Substitutions in a nanobody modelled against a bacterial abasic site processing protein

The starting design is a 126-residue nanobody that meets its target, a bacterial abasic site processing protein, with all three CDR loops. Every structure and binding outcome here comes from computation, not measurement.

Target: MCGRYASSKGADELIEYFEATLEAPSAVSPAASPAASSPNLAPSWNVAPTAQIYAILDPARLLTTARWGLVPSWAKSLDFAAKTINARVETVADKPSFRSAFKSRRAIIPADGYYEWYTASGPVSRKQPFYICARDRSPLAMAGLYEWWVPSDGGAPVLTATVLTRDATPQIAEIHDRMPLMLPRAAWSEWLGGKLSSVGELLSISETLQELDAYPVSSAVNSSRENRSSLIDPVPLELEQVLW

Starting design: QVQLVESGGGLVQAGDSLRLSCAASGRSSLILTMAWFRQAPGKEREFVAAIYFVGGSTYYADSVRGRFTISKDNAKNTVNLRMNSLKSEDTAIYYCAAALSLNLNGVYSEDAYAYWGQGTQVTVSS

Predicted complex (target, then binder):
């Protein structure tokens, strides 16, 4: 499960990098204008499920925010989100929770980088968090899906999103057996427009990923209450130093 | 701030074996990948082998696969390259390199490694 990431870049930087906009065109407007207020998420080095996250949607590559954990329109409550933090690309077209969104509600979920927990061999099972990011520190483009959920009690609609995952590539499998489905820049328009639908095509495209680095970080990231830039600072891999 | 020192180079005959070592010092506790590169006279420096310090996976250039073995010494902060069945085309300066990350999707590239040793000469005569 890919369930934690860093998102410290502001909307202006994400707009520039993704060539995104702040407002979708309305039916009565010939062109979108930026909203008077842009999406305004505080920087986080520890984004966790249920948080508000940035999402980039078609048309117009709208930069907006969504609640992490996709809630299908037929679900009775937001509690469904606990099961939908990720969508496995290998089955997404067939799963009731995701198949409708996979057809027509595609997103890009930007991230500075993401965390995965390495299970170390040793006398006790310990998990070492690793931070995984682009070597050049450019944002990651994680494939996502979105869905509007309307509360039955008359509350405001909630935009919800999930992050697609795939089987890890051999190098990433050193740390964890799953990874986010990442999109190279050349694939963003086709993905957002609904064109990339076969599993083989999506896996092949994601293998042209930007070069990635992975390194251990402090277990302070384990607590979702922690939010500070030092969470992505490298630490020594301490798992076998006692034996030296 | 990381220093790498190669040793074990020398003159050998074709078919012989040789073992190179690379000792890391300084702030070496953050190293997660070490690699060997080589540069033959008049050629570009090329990848030889790498090892991840997490999981222990190894990577080899096709020209050395099956003949060379990279390993990490658990008792020391060193990485070794055992070179068997040496050929004259293995003649080169061999460089040790290190990165402070697992170089996912880039383990073969020189620019993935921030720290480099001075090199050790390996000469294989016929």
């Amino acid at each position: 499960m890919c369930g934690r990431y860093a998102s410290s870049k502001g909307a202006d930087e994400l707009i520039e990098y993704f060539e995104a906009t702040l407002e979708a065109p309305s039916a009565v407007s010939p062109a979108a204008s930026p909203a008077a207020s842009s999406p305004n998420l505080a920087p986080s080095w520890n984004v966790a499920p249920t948080a508000q996250i940035y999402a980039i949607l078609d048309p117009a590559r709208l930069l907006t925010t969504a609640r992490w954990g996709l809630v299908p329109s037929w679900a009775k409550s937001l509690d469904f989100a606990a099961k939908t933090i990720n969508a496995r690309v290998e089955t997404v077209a067939d799963k009731p929770s995701f198949r409708s969104a996979f057809k027509s509600r595609r997103a890009i979920i930007p991230a500075d980088g993401y965390y995965e927990w390495y299970t170390a061999s040793g006398p006790v099972s310990r998990k070492q968090p690793f931070y995984i990011c682009a070597r050049d520190r450019s944002p990651l483009a994680m494939a996502g899906l979105y869905e509007w959920w309307v509360p039955s009690d008359g509350g405001a609609p909630v935009l919800t999103a999930t992050v697609l995952t795939r089987d890890a590539t051999p190098q990433i499998a050193e740390i964890h057996d799953r990874m986010p489905l990442m999109l190279p820049r050349a694939a963003w328009s086709e993905w957002l427009g609904g064109k990339l639908s076969s599993v083989g095509e999506l896996l092949s495209i994601s293998e042209t990923l930007q070069e990635l680095d992975a390194y251990p970080v402090s277990s302070a990231v384990n607590s979702s209450r922690e939010n500070r830039s030092s969470l992505i600072d490298p630490v020594p891999l301490e798992l076998e130093q006692v034996l030296w | 701030q990381v220093q790498l020192v190669e040793s074990g180079g020398g003159l050998v005959q074709a078919g012989d074996s040789l073992r190179l070592s690379c000792a890391a010092s300084g702030r070496s506790s953050l190293i997660l990948t070490m690699a060997w590169f080589r540069q033959a006279p008049g050629k570009e420096r090329e990848f030889v082998a790498a090892i991840y310090f997490v999981g222990g996976s190894t990577y080899y250039a096709d020209s050395v696969r099956g003949r060379f073995t990279i390993s990490k010494d658990n008792a020391k902060n060193t990485v070794n390259l055992r070179m068997n069945s040496l050929k004259s085309e293995d003649t080169a300066i061999y460089y040790c390199a290190a990165a402070l990350s697992l170089n996912l999707n880039g383990v073969y590239s020189e620019d993935a490694y921030a720290y480099w040793g001075q090199g050790t000469q390996v000469t294989v005569s016929s």

Numbering runs sequentially along each chain. Residues named here from 118 upward are the target's, and all lower numbers are the binder's. CDR1 lies over Y215, P216 and the V235–L237 loop. CDR2 covers the strand residues Y118 and F130 and the helical Q171 and E174. In CDR3, L102 and L104 form backbone hydrogen bonds with A214 and L212 and rest their side chains against the helix. Each trial modifies the incumbent, the best design so far.

Trial 1. L32→Q + G55→R replaces a CDR1 leucine lying against Y215, P216 and L237, and a CDR2 glycine that only grazes Y118 and E174. The pair is predicted to strengthen the interaction and becomes the incumbent. Q32 retains only P216, while R55 lies against Y118 and forms a salt bridge with E174. Charge pairing is a plausible source of the gain, although neither substitution is isolated.

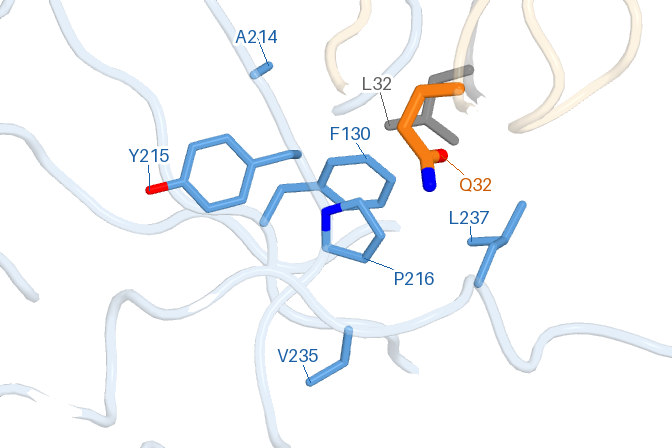
L32→Q near target Y215, P216 and L237, with the old side chain gray, the new one orange and the target's residues blue. Only one of the repeated predictions is pictured each time, with dashes for its possible hydrogen bonds; only those that persist from model to model count as bonds in the text.

Trial 2. Q32→I alters the new glutamine beside P216. Checked in silico, it looks like a downgrade. Isoleucine also touches P216, while binder N105 loses a backbone hydrogen bond to Q171. A polar side chain may suit position 32 better, though the local contacts do not show why.

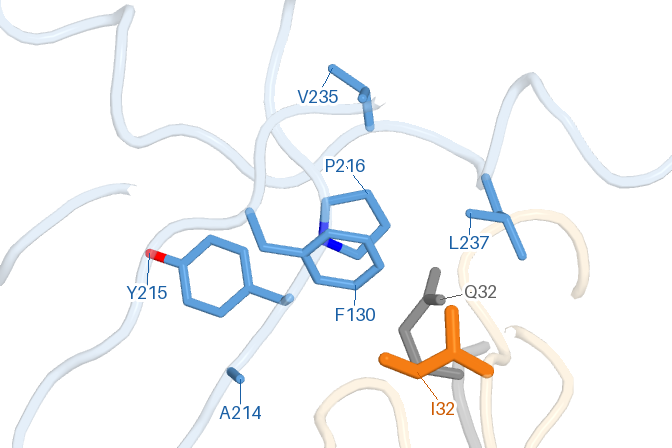
Q32→I near target Y215, P216 and L237.

Trial 3. V54→L lengthens a CDR2 residue resting on Y118 and F130. Introducing it is expected to raise binding, and it is carried forward. Leucine keeps both aromatic partners and also reaches L237. Fuller coverage of this hydrophobic patch probably outweighs the hydrogen bonds lost at binder Y59 and N105.

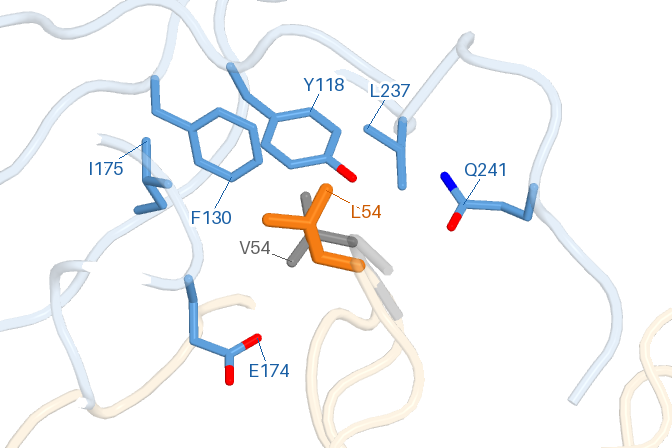
V54→L near target Y118, F130 and L237.

Trial 4. L30→V + D111→P changes a CDR1 leucine against V235 and P236, and a CDR3 aspartate at the fringe of R135. Predicted binding is down relative to the incumbent. Both positions keep their partners, so the contacts leave the decline unexplained.

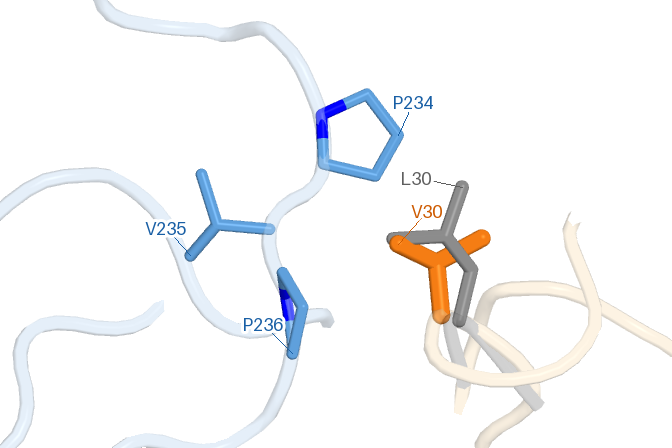
L30→V near target P234, V235 and P236.

Trial 5. L100→F enlarges a CDR3 residue in marginal contact with Y215. Of the incumbent and this variant, neither is the better predicted binder, so the incumbent stays. The ring is equally peripheral and apparently finds no further surface to cover.

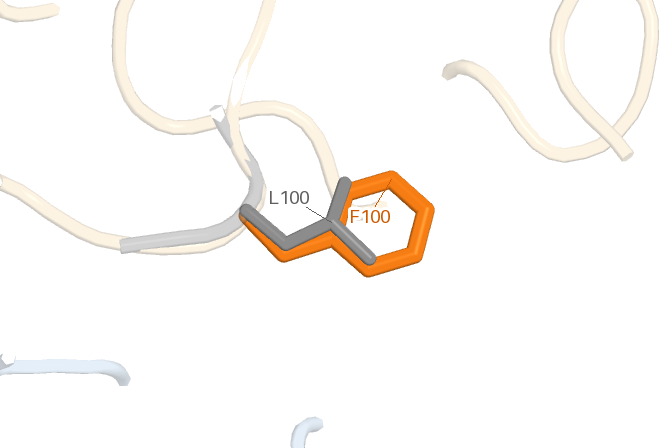
L100→F, with no target residue near enough to be drawn.

Trial 6. R55→Y replaces the arginine lying along Y118 and E174. The modelled interaction weakens greatly. Tyrosine keeps both partners and hydrogen-bonds to Y118, and binder K72 now meets W244. These additions seemingly cannot replace a flexible, positive side chain beside the acidic E174.

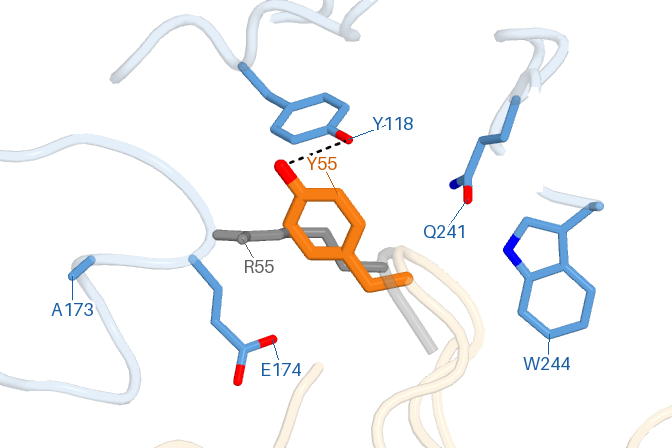
R55→Y near target Y118, E174 and W244.

Trial 7. A112→Q extends a CDR3 alanine that brushes R135. In silico, this looks like a step backward. Q112 hydrogen-bonds to E211, and binder D111 forms a salt bridge with R135 but also approaches the negative E211. That repulsion may offset the new bonds.

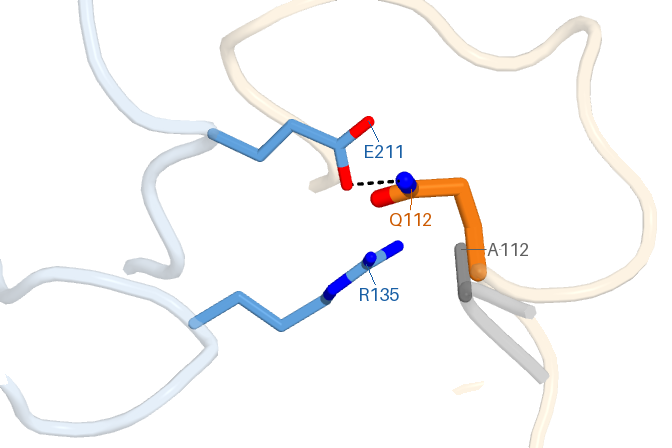
A112→Q near target R135 and E211.

Trial 8. S109→R + D111→G alters two CDR3 residues at the rim, both grazing R135 and the serine also E211. Introducing them is predicted to leave binding much as it is, and they are not kept. R109 forms a salt bridge with E211, and the G111 backbone hydrogen-bonds to R135. Such peripheral bonds may gain little over bonds to water.

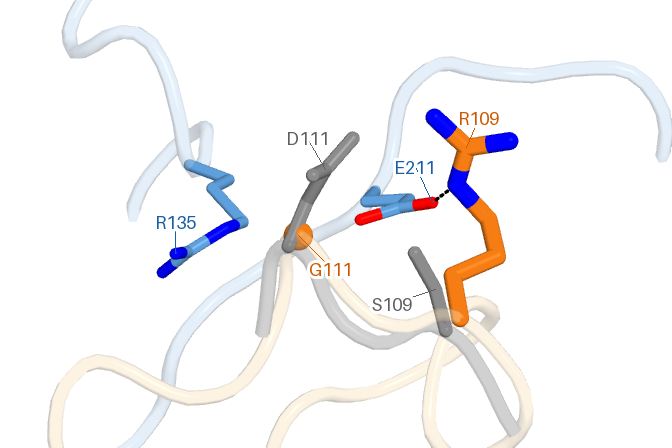
S109→R + D111→G near target R135 and E211.

Trial 9. L104→E puts a charge in place of the CDR3 leucine nestled among Q171, I172, L212 and A214. Computed binding is down against the incumbent. Glutamate preserves the backbone bond to L212 and hydrogen-bonds to T169, but loses I172 and A214. A carboxylate is probably costly in this largely nonpolar site.

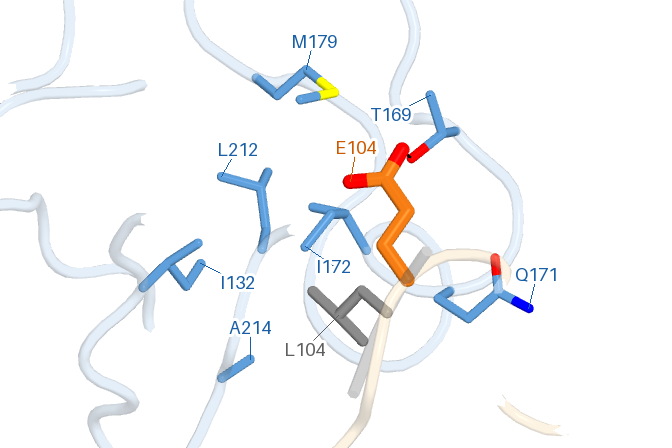
L104→E near target T169, I172, L212 and A214.

Trial 10. L102→F + S109→D changes the leucine that touches I175 and pairs with the A214 backbone, together with the serine near R135 and E211. Of the two designs, the incumbent is the better predicted binder. F102 keeps the backbone bond but exchanges I175 for F130 and A214. D109 forms a salt bridge with R135 while sitting near the like-charged E211. Either the altered fit or the repulsion could be responsible.

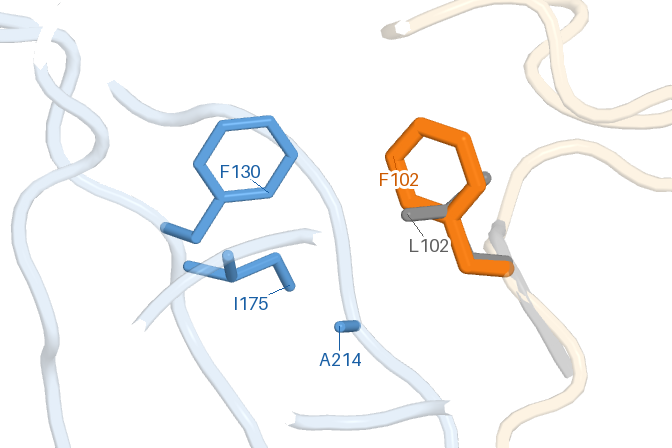
L102→F near target F130, I175 and A214.

Trial 11. F53→Y + L54→Y modifies a CDR2 phenylalanine that skims L237 and Q241, and the leucine on Y118, F130 and L237. The pair is predicted to weaken the interaction severely. Y53 remains marginal, while Y54 keeps the leucine's partners and adds hydrogen bonds to E174. The contacts do not account for the loss, though a bulky polar ring may fit the patch poorly.

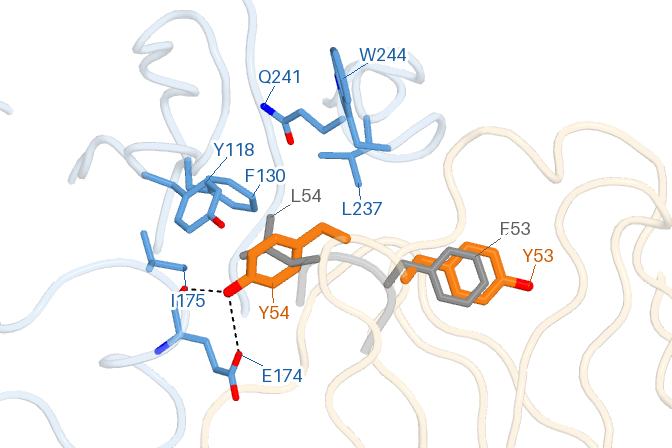
F53→Y + L54→Y near target Y118, F130, E174 and L237.

Trial 12. R55→H returns to the arginine against Y118 and E174. Checked computationally, it appears to be a downgrade. Histidine keeps both partners and hydrogen-bonds to the side chain and backbone of E174. It is shorter and mostly neutral, however, which again suggests that reach and charge matter here.

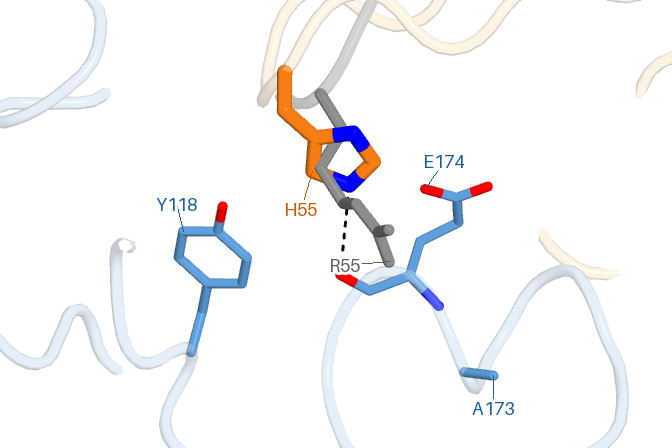
R55→H near target Y118, A173 and E174.

Trial 13. L30→Y + N103→L replaces the leucine on V235 and P236, and a CDR3 asparagine loosely touching L212 and D213. Introducing them is expected to raise binding, and the variant becomes the incumbent. Y30 extends to P234, whereas L103 stays peripheral. Binder Y52 and N105 gain hydrogen bonds to Q171, and S29 eases away from P236. Aromatic rings often sit well on prolines, but the credit cannot be divided between the substitutions.

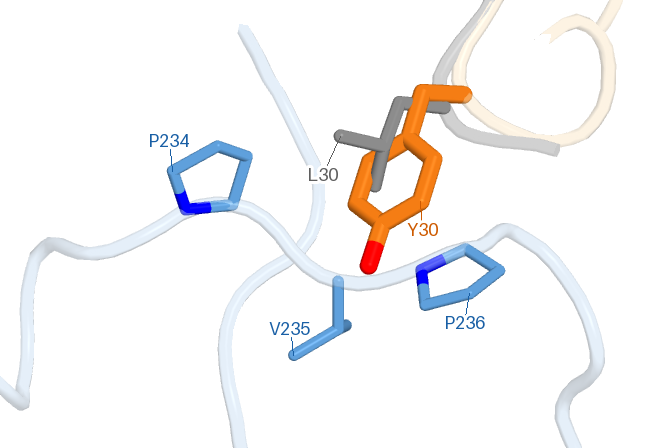
L30→Y near target P234, V235 and P236.

Trial 14. R55→N shortens the arginine, which lies against Y118 and E174 and now also bonds to E174 through its backbone. Predicted binding is sharply down. Asparagine hydrogen-bonds to E174 but leaves Y118, and the Y52 and N105 bonds to Q171 disappear. As with tyrosine and histidine, hydrogen bonding seems a poor replacement for a long cationic side chain.

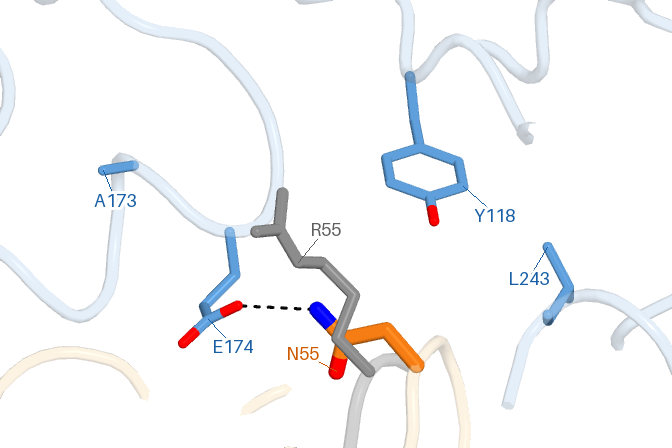
R55→N near target Y118, A173 and E174.

Trial 15. Y52→E + L54→I changes the CDR2 tyrosine that bonds to Q171 and leans on E174, and the leucine spanning Y118, F130, E174 and L237. Of the two designs, the incumbent is by far the better predicted binder. E52 has no stable contact, I54 retains only Y118 and F130, and the backbone bond between L104 and L212 is lost. Repulsion from E174 and reduced hydrophobic reach may both contribute.

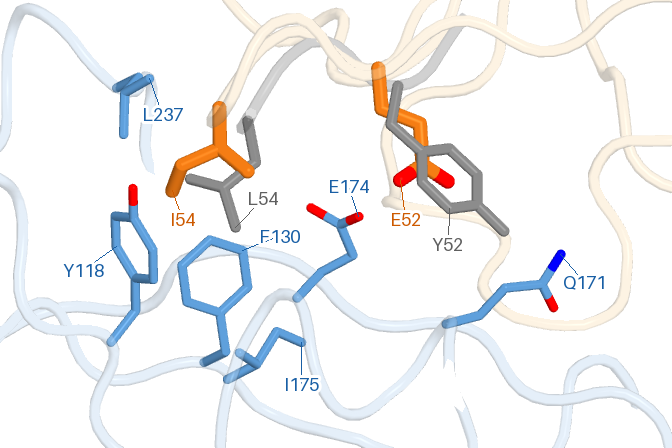
Y52→E + L54→I near target Y118, F130, Q171, E174 and L237.

Trial 16. S29→D + Y52→W alters a CDR1 serine at the edge of P236 and L237, and the same tyrosine over Q171 and E174. The modelled interaction is essentially unchanged, and the incumbent stands. D29 settles against P236. W52 covers Q171 and E174 without the hydrogen bond, while binder Y59 and L103 form new ones to Q171. Another aromatic residue thus seems tolerable at 52, at least alongside D29.

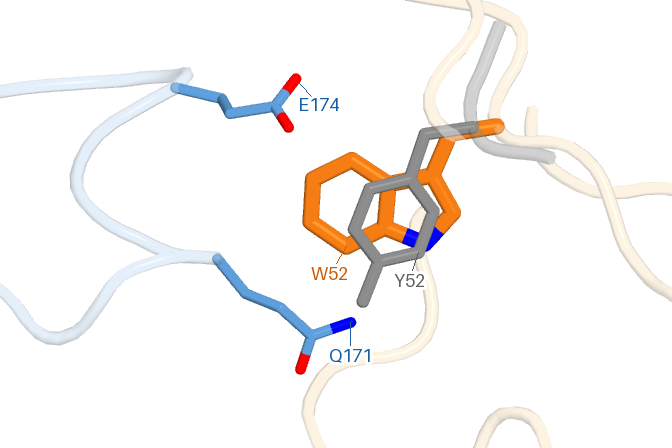
Y52→W near target Q171 and E174.

Trial 17. R55→Y + L104→T replaces the arginine on Y118 and E174, and the leucine among Q171, I172, L212 and A214. In silico, this looks like a major downgrade. Y55 loses the backbone bond to E174, and T104 adds a hydrogen bond to L212 but no longer reaches A214. Binder Y52, Y59 and N105 also lose interactions with Q171. Since R55→Y alone was very damaging in trial 6, the threonine's share is uncertain.

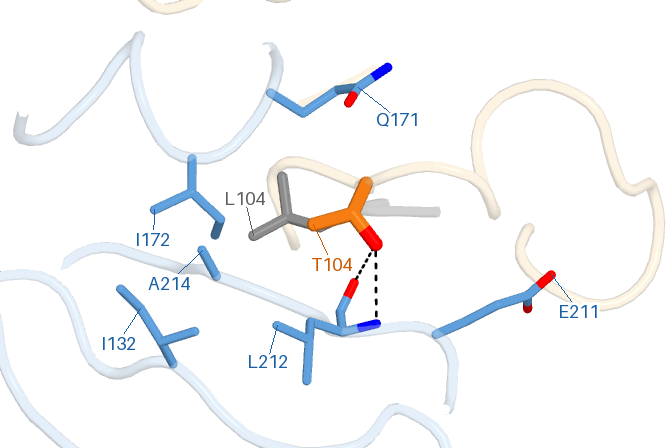
L104→T near target Q171, I172, L212 and A214.

The best design overall comes from trial 13 and carries L30→Y + L32→Q + V54→L + G55→R + N103→L. It is predicted to bind far better than the starting design, with a confidently modelled interface.

Final design: QVQLVESGGGLVQAGDSLRLSCAASGRSSYIQTMAWFRQAPGKEREFVAAIYFLRGSTYYADSVRGRFTISKDNAKNTVNLRMNSLKSEDTAIYYCAAALSLLLNGVYSEDAYAYWGQGTQVTVSS

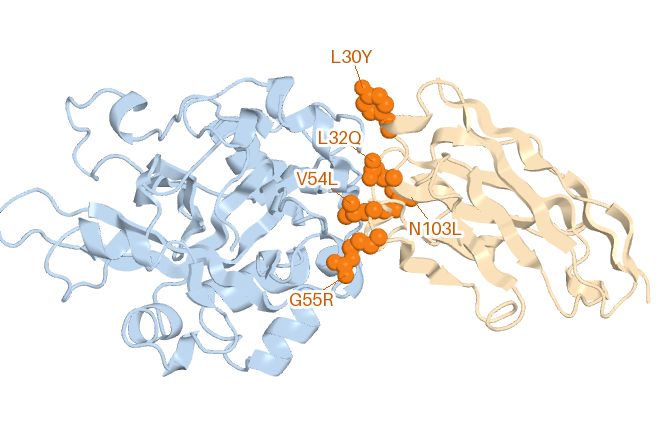
The final complex, with the target pale blue, the binder pale orange and the side chains that differ from the start as orange spheres.

For this target, the predictions favor a hydrophobic, backbone-paired CDR3 and a CDR2 that complements E174 and the neighbouring aromatic patch. Leucines at binder positions 102 and 104 fill the space between the helix and the L212–A214 strand while bonding to its backbone. Position 54 favors leucine, which reaches across Y118 and F130 to L237. Position 55 gives the clearest preference, with arginine outperforming tyrosine, histidine and asparagine. An aromatic residue at 52 covers Q171 and E174, supported by S57 and Y59. In CDR1, glutamine is preferred to isoleucine at 32, and tyrosine at 30 spans P234–P236, although its benefit appears only together with L103.

The predictions discourage removing R55, placing an acid at 104 and, less certainly, putting acids near E174 or E211 or a tyrosine at 54. New polar contacts around R135 and E211 bring no modelled gain, and extra hydrogen bonds do not appear to compensate for lost hydrophobic fit or charge complementarity.